# Reviewing nanobody designs against a Leucothrix DUF479 protein

The target is a DUF479 domain-containing protein from Leucothrix; the sequence used may represent just one domain.

Target sequence: MNYLAHLYLSQDECLSKTGNIMADFLKHVNLAEQPQGILDGIKNHQATDKFTDNHPLILGLKREFDPSYRRFVPIIIDVAYDHMLAKSWDRYHDEDLRVFTALSYTQLAAAERYMPTTMSHRLREISKHDWLASYVGVEAVEKTLIAISNRMRFDNHLDQSYGEVLQLYHLIEETFHDFFPELCAHIRAQNIESRAKVLCEVF

Starting nanobody (VHH): EVQLVESGGGLVQPGGSLRLSCVGSGRTDSIVLYGWYRQAPGQEPEFLARITRSGRIKYADSVKGRFTISRDLAKSTVYLQMDYLKPEDTAVYYCNAILLDAAGQAWGQGTQVTVSS

A model of the two together, with the target as the first chain:
Amino acid sequence: MNYLAHLYLSQDECLSKTGNIMADFLKHVNLAEQPQGILDGIKNHQATDKFTDNHPLILGLKREFDPSYRRFVPIIIDVAYDHMLAKSWDRYHDEDLRVFTALSYTQLAAAERYMPTTMSHRLREISKHDWLASYVGVEAVEKTLIAISNRMRFDNHLDQSYGEVLQLYHLIEETFHDFFPELCAHIRAQNIESRAKVLCEVF
Amino acid sequence: EVQLVESGGGLVQPGGSLRLSCVGSGRTDSIVLYGWYRQAPGQEPEFLARITRSGRIKYADSVKGRFTISRDLAKSTVYLQMDYLKPEDTAVYYCNAILLDAAGQAWGQGTQVTVSS
Repeated sequence: MNYLAHLYLSQDECLSKTGNIMADFLKHVNLAEQPQGILDGIKNHQATDKFTDNHPLILGLKREFDPSYRRFVPIIIDVAYDHMLAKSWDRYHDEDLRVFTALSYTQLAAAERYMPTTMSHRLREISKHDWLASYVGVEAVEKTLIAISNRMRFDNHLDQSYGEVLQLYHLIEETFHDFFPELCAHIRAQNIESRAKVLCEVF
Repeated sequence: EVQLVESGGGLVQPGGSLRLSCVGSGRTDSIVLYGWYRQAPGQEPEFLARITRSGRIKYADSVKGRFTISRDLAKSTVYLQMDYLKPEDTAVYYCNAILLDAAGQAWGQGTQVTVSS
């Protein structure tokens, strides 16, 4: 799952949301220095990805992609699924998407002192133009895949994968709506973050 | 672009009630939620309550059942009704707004609440 989905699966507080994002930025993180709420958010993110990566619906969807994209298919699905979540947001959440993203950016900013520089920089860029709410438009998938391709240190063709997303669009959408409720139920049952309490400054 | 002004603070006896108001001005159509916070001397700010544009409400556990947030969208005003006040509720109370368009917060200047016999 990518940023919007991981924020969706977080608790409504700053340390949970920060931990659920920080799991992608661990290279320069000293876990011993992190508050428990962030540590539990990292575990929640890892449980989300483990369930996703091993799920039969996701494994089946991966086989539908052109073999030339095989090494990138997990990234493509993660980005495409943030689009599917944003597009169908009112099906899964009773608050407006732009209210949810605005609150989330504020909660993340309140925990900036715990973040590695690469994480804080990325989140500032995302929040400037409400990138996460822009996922309602499918063109945000193309822009995101290009941005990820440009950050890779090696030659790749991930920036050309948008055609696969469009070709498989309805299959991706159907599979998302079958999968995502199972993911939400699984994460709720794991109850990884239920004991975390907010110790952030303001939020 | 958004200004917030709190009012309604003051001195009250334990067990008493106060109603705080926060009036927004400027680009109030950009506000997606209002919040109430407090800070006692030497302590970190504490979240109390928030209400979104759609009317979803959250309370901190420390005030749930005693404090009630409400709003009047036509007046760009948010309220905090505080009942059964205790000496530990003594603090400066701040209104906050989160803005659409990625980023801004607005804060009021604060209003003093003192709960003392």

The site centres on a target helix bearing Arg98, Val99, Ala102, Leu103 and Thr106. Around it lie loops carrying the acidic Asp12, Asp94, Glu95 and Asp130, and a tail ending in Val202 and Phe203.

All structures and binding changes here are computed predictions, not observations. Numbering runs sequentially along each chain, without an antibody scheme. Substitutions are always in the nanobody, and each candidate is compared with the current lead, initially the starting design.

## 1. Leu33→Phe + Arg50→Lys

Leu33→Phe + Arg50→Lys is predicted to bind far more weakly. In the lead, Leu33 (CDR1) and Arg50 (CDR2) both rest against target Leu103, and Arg50 forms a salt bridge with target Asp12. The candidate cannot be placed reliably, so its contacts are unknown. Phenylalanine may be too bulky, or lysine may not reproduce arginine's reach.

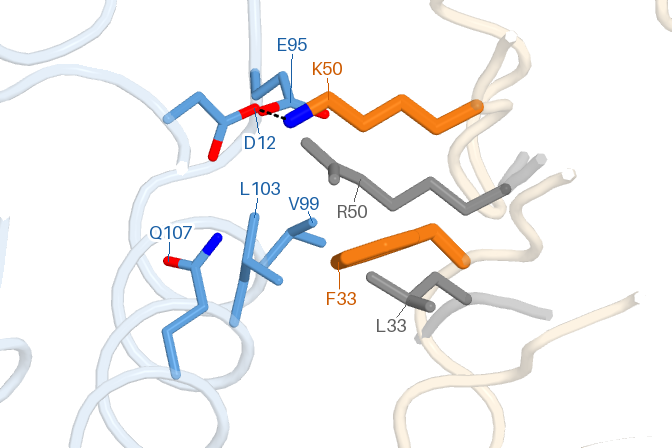
Leu33→Phe + Arg50→Lys near target Asp12, Val99 and Leu103, with old side chains gray, new ones orange and target residues blue. Dashes in these pictures mark polar contacts in a single prediction; the discussion ignores those that don't recur across predictions.

## 2. Thr52→His + Gln105→Ile

The calculation strongly disfavors Thr52→His + Gln105→Ile. Thr52 (CDR2) hydrogen-bonds to target Glu95 and touches target Val99, while Gln105 (CDR3) lies against target Thr106. No dependable binding mode emerges. A histidine ring might crowd the space beside Glu95, but either substitution could be responsible.

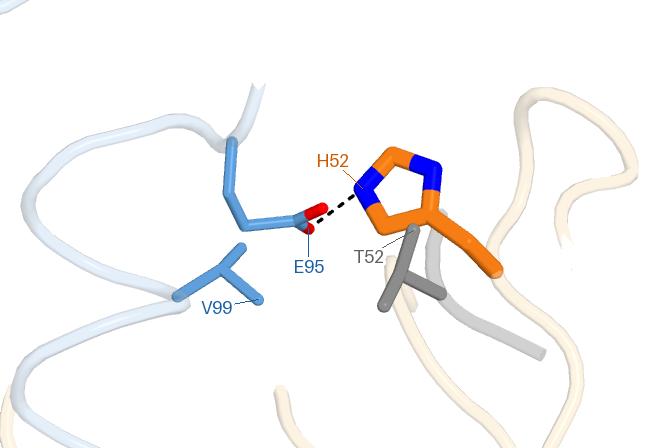
Thr52→His beside target Glu95 and Val99.

## 3. Arg53→Tyr + Ala102→Gly

Arg53→Tyr + Ala102→Gly is predicted to bind more tightly. Arg53 (CDR2) has no stable partner, whereas tyrosine hydrogen-bonds to target Asp96 and lays its ring against that residue and Val99. In CDR3, glycine gives up alanine's packing against target Lys128, and binder Asp101 now sits near the like-charged target Asp130. The tyrosine contacts are the likelier benefit, though the pair is not separated. This becomes the current lead.

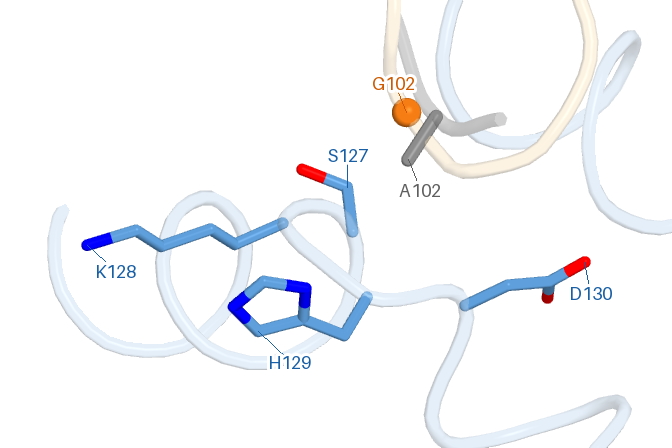
Ala102→Gly near target Ser127, Lys128 and Asp130.

## 4. Leu33→Glu + Asp101→Met

Leu33→Glu + Asp101→Met is predicted to be very harmful. The first substitution puts a charge where leucine meets the hydrophobic target Leu103. The second removes the CDR3 aspartate that pairs with target Arg98, despite its proximity to Asp130. With no trustworthy pose, a buried charge and a lost salt bridge both remain possible causes.

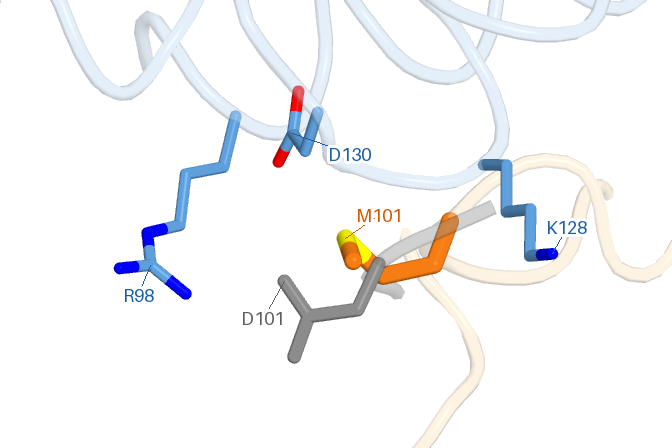
Asp101→Met with target Arg98, Lys128 and Asp130.

## 5. Leu33→Trp + Arg50→Met

With Leu33→Trp + Arg50→Met, predicted binding is again far weaker, and the pose is too uncertain to read. Tryptophan adds considerable bulk at the contact with target Leu103, and methionine cannot form a salt bridge with target Asp12. As in candidate 1, both positions change together, so their effects cannot be told apart.

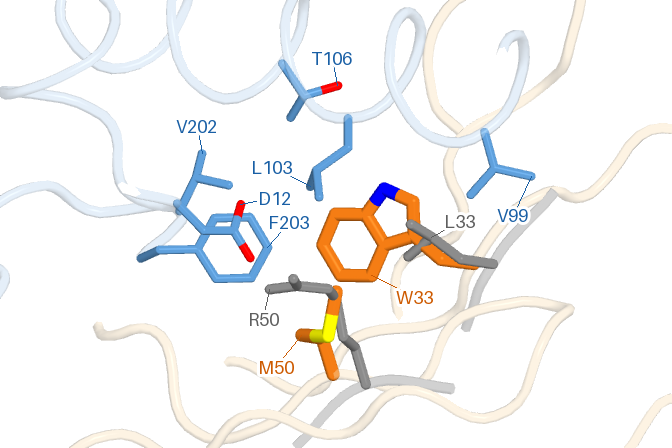
Leu33→Trp + Arg50→Met with target Asp12, Val99 and Leu103.

## 6. Thr52→Ser + Ile98→Val

The calculation favors Thr52→Ser + Ile98→Val. Each removes one methyl group. Ser52 keeps the hydrogen bond to target Glu95 and the contact with Val99, but no longer packs against Glu95. Binder Val98 (CDR3) still meets target Ala102 and Thr106 but leaves Leu103. Binder Lys58 also loses its hydrogen bond to the target Asp12 backbone. These losses do not explain the gain; smaller side chains may simply fit more easily. Both substitutions enter the current lead.

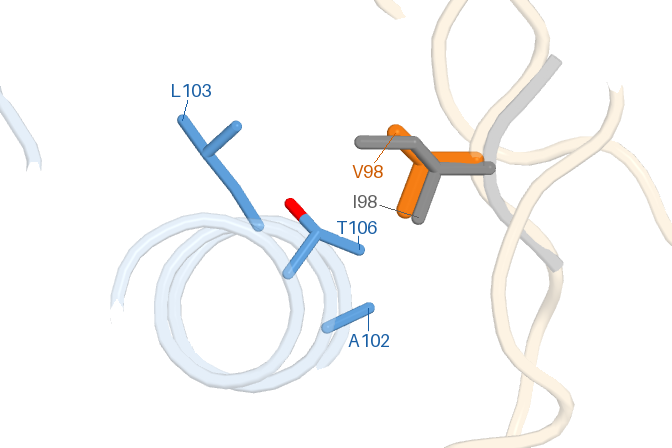
Ile98→Val against target Ala102, Leu103 and Thr106.

## 7. Val98→Ile + Asp101→Lys

Val98→Ile + Asp101→Lys is predicted to be harmless, but no better. Isoleucine regains target Leu103 while binder Arg50 loses it. Lysine removes the like-charge pairing with target Asp130, yet only grazes Ser127, Lys128 and Asp130. Position 101 therefore appears not to require an acid, although opposing effects could cancel. The current lead stays.

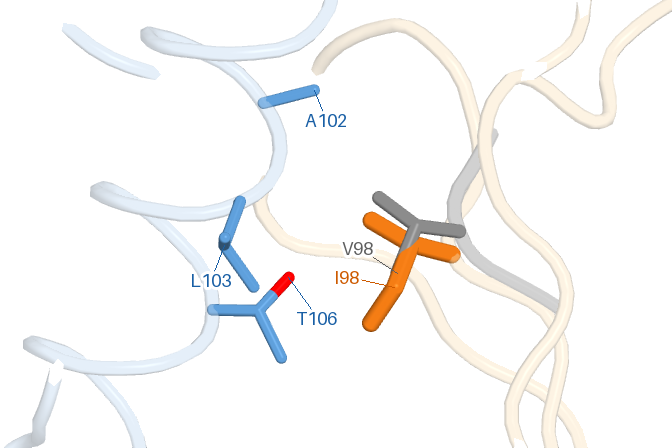
Val98→Ile against target Ala102, Leu103 and Thr106.

## 8. Tyr53→Asn + Leu100→Phe

Tyr53→Asn + Leu100→Phe is predicted to bind more weakly. Asparagine, probably too short, keeps none of tyrosine's contacts with target Asp96 and Val99. In CDR3, phenylalanine lies against target Arg98 just as leucine does. The lost tyrosine contacts offer an explanation, but the phenylalanine may also carry a cost.

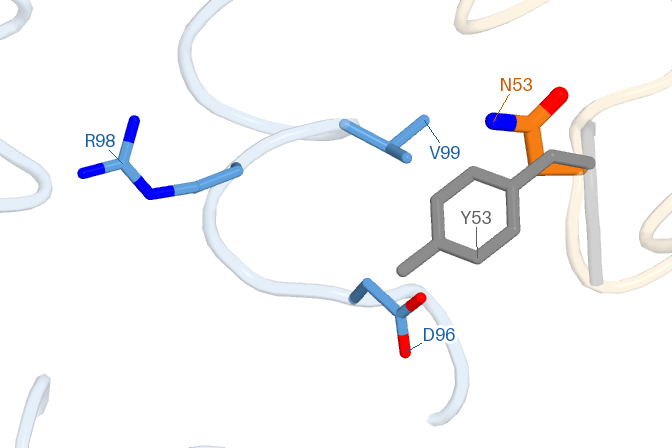
Tyr53→Asn near target Asp96, Arg98 and Val99.

## 9. Leu33→Ile + Arg56→Ile

Leu33→Ile + Arg56→Ile is predicted to be helpful. Branching closer to the backbone, Ile33 touches target Val99 as well as Leu103. Ile56 (CDR2) keeps arginine's packing against target Asp94 and Glu95; the starting design's salt bridge to Asp94 is already absent from the lead, so the charge may contribute little. Binder Lys58 recovers its hydrogen bond to the target Asp12 backbone. The pair is carried forward as the current lead.

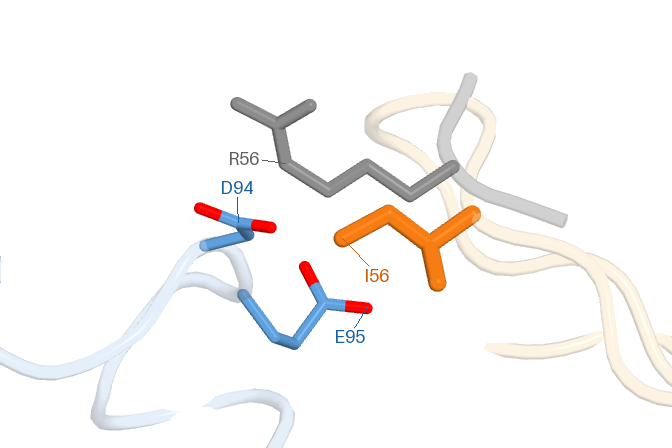
Arg56→Ile beside target Asp94 and Glu95.

## 10. Ile33→Leu + Ser52→Thr

Ile33→Leu + Ser52→Thr, a double reversion, is disfavored by the calculation. Leu33 loses target Val99, while Thr52 keeps its hydrogen bond to target Glu95 and adds packing against Glu95 and Val99. In the framework, binder Tyr37 gains target Phe203, but Tyr94 loses it and Trp107 loses target Val202. The result is consistent with isoleucine and serine fitting better, without showing which matters more.

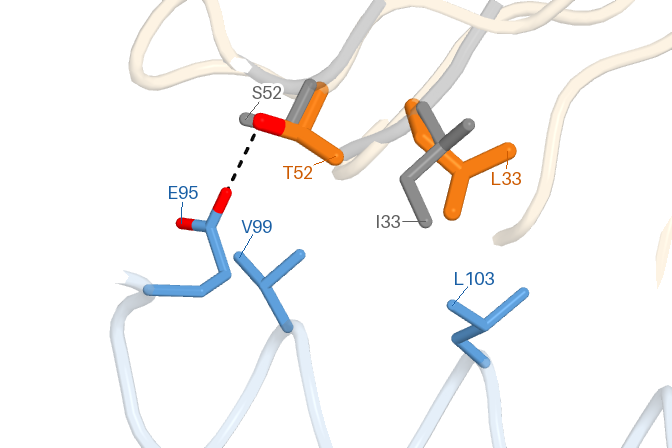
Ile33→Leu + Ser52→Thr with target Glu95, Val99 and Leu103.

## 11. Ser52→Asn + Ile56→Lys

Ser52→Asn + Ile56→Lys is predicted to bind much more weakly. Asn52 still hydrogen-bonds to target Glu95, but binder Ser54 no longer does. Lys56 trades isoleucine's packing for a salt bridge with target Asp94, and binder Glu44 gains another with target Arg113. Exposed salt bridges often add little, and these seem not to offset the disturbance around Glu95.

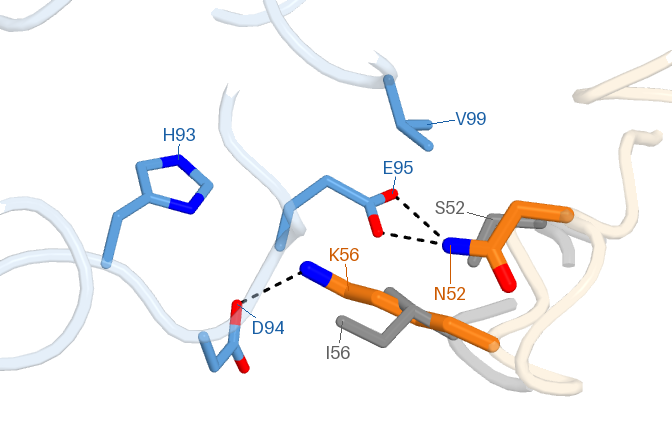
Ser52→Asn + Ile56→Lys near target Asp94 and Glu95.

## 12. Ser54→Tyr + Val98→Ala

The calculation disfavors Ser54→Tyr + Val98→Ala. In CDR2, Tyr54 exchanges serine's hydrogen bond to target Glu95 for packing against target Asp96 and Val99. Binder Ala98 hardly reaches target Ala102 and Thr106, which valine covers. Either loss could matter, and alanine may take the trimming of position 98 too far.

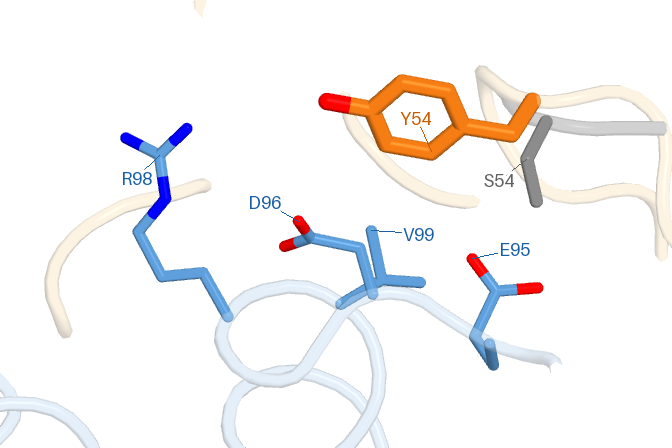
Ser54→Tyr with target Glu95, Asp96 and Val99.

## 13. Ser54→Ile + Leu100→Phe

Weaker binding is predicted for Ser54→Ile + Leu100→Phe. Isoleucine touches target Glu95 but has no hydroxyl to donate a hydrogen bond. Phe100 again matches leucine's contact with target Arg98. The missing bond is a plausible cause, though Phe100 appears in both this candidate and candidate 8 and could share the blame.

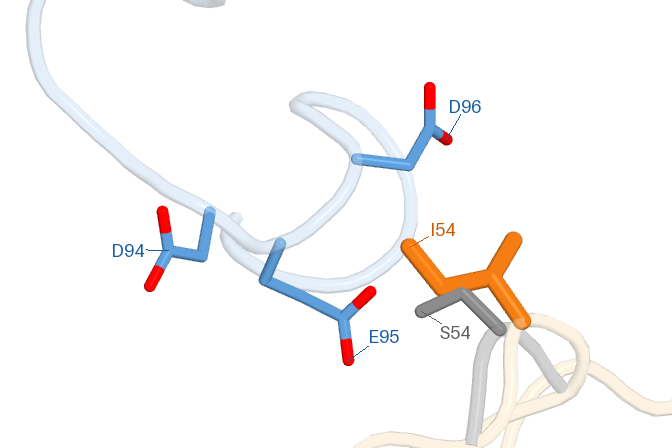
Ser54→Ile beside target Asp94, Glu95 and Asp96.

## 14. Ser54→Asp + Leu99→Val

Ser54→Asp + Leu99→Val is predicted to be harmful. Asp54 brings a negative charge to an acidic loop, loses the bond to target Glu95 and only brushes Asp96. Binder position 99 (CDR3) scarcely meets target Ala102 with either side chain.

Elsewhere, binder Ser52 and Lys58 lose their hydrogen bonds to target Glu95 and Asp12, and binder Val32 cedes target Val99 to Ser52. Binder Arg50 gains a salt bridge with target Glu95, and binder Glu46 touches target Lys197. Charge repulsion may drive this rearrangement.

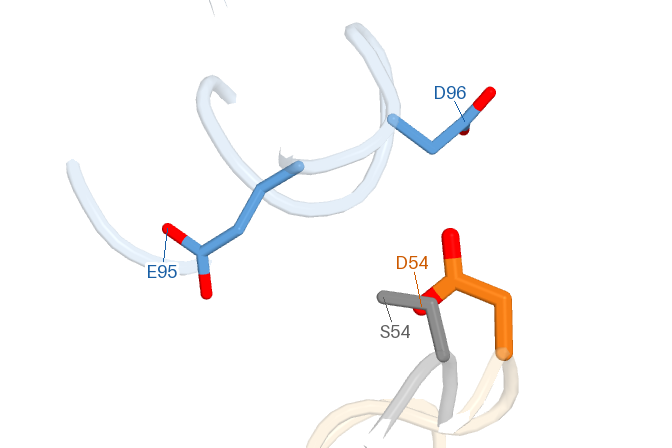
Ser54→Asp near target Glu95 and Asp96.

## 15. Ser52→Thr + Gly102→Ala

Ser52→Thr + Gly102→Ala is predicted to bind more weakly. Threonine keeps the hydrogen bond to target Glu95 and adds packing against Glu95 and Val99. Binder position 102 stays peripheral, skimming target Ser127 and Lys128 instead of Tyr105 and Ser127. The contacts do not explain the decline, but both candidates that restore Thr52 fall behind the lead.

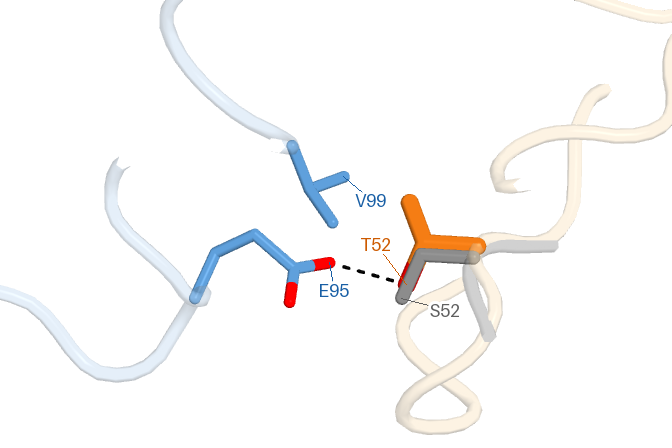
Ser52→Thr beside target Glu95 and Val99.

## The final design

Candidate 9 is the best overall, carrying Leu33→Ile + Thr52→Ser + Arg53→Tyr + Arg56→Ile + Ile98→Val + Ala102→Gly. It is predicted to bind far more tightly than the starting design, with a confidently modelled interface.

Final sequence: EVQLVESGGGLVQPGGSLRLSCVGSGRTDSIVIYGWYRQAPGQEPEFLARISYSGIIKYADSVKGRFTISRDLAKSTVYLQMDYLKPEDTAVYYCNAVLLDGAGQAWGQGTQVTVSS

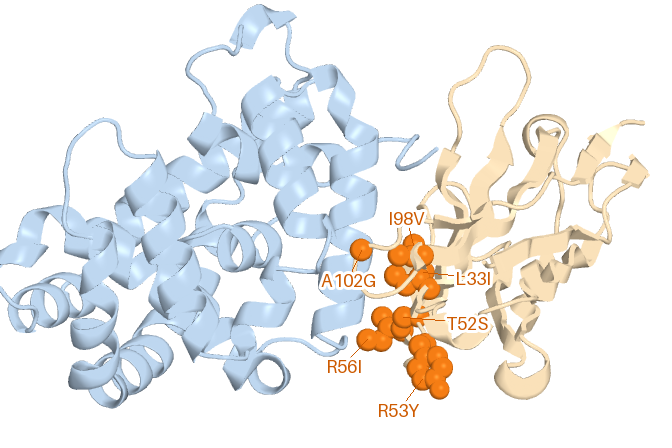
The final complex, with the target pale blue, the nanobody pale orange and side chains that differ from the start as orange spheres.

## What this target wants

Every candidate changes two positions, so single-residue preferences are inferences.

On the target helix, the predictions favor modest aliphatic side chains: binder Val32 and Ile33 over Val99 and Leu103, binder Val98 (or possibly isoleucine) over Ala102 and Thr106, and binder Leu100 against Arg98.

At the target's acidic loop, they favor small hydroxyl donors, Ser52 and Ser54, bonding to Glu95, with Ile56 packed alongside. Binder Tyr53 and Gly102 arrive together in a favored candidate, although neither is a firm contact in the final model.

Binder Arg50 and Lys58 supply positive charge to target Asp12. Binder Asp101 pairs with target Arg98 but appears replaceable by lysine. Framework residues Tyr37, Gln39, Pro45, Tyr94 and Trp107 cover the hydrophobic target tail at Val202 and Phe203, and are untested.

The predictions disfavor candidates with an aromatic or acidic residue at binder position 33, a replaced Arg50 or Ser54, anything larger than serine at 52, alanine at 98 or phenylalanine at 100. Here, a close fit and preserved hydrogen bonds to target Glu95 appear to count for more than added bulk or extra salt bridges.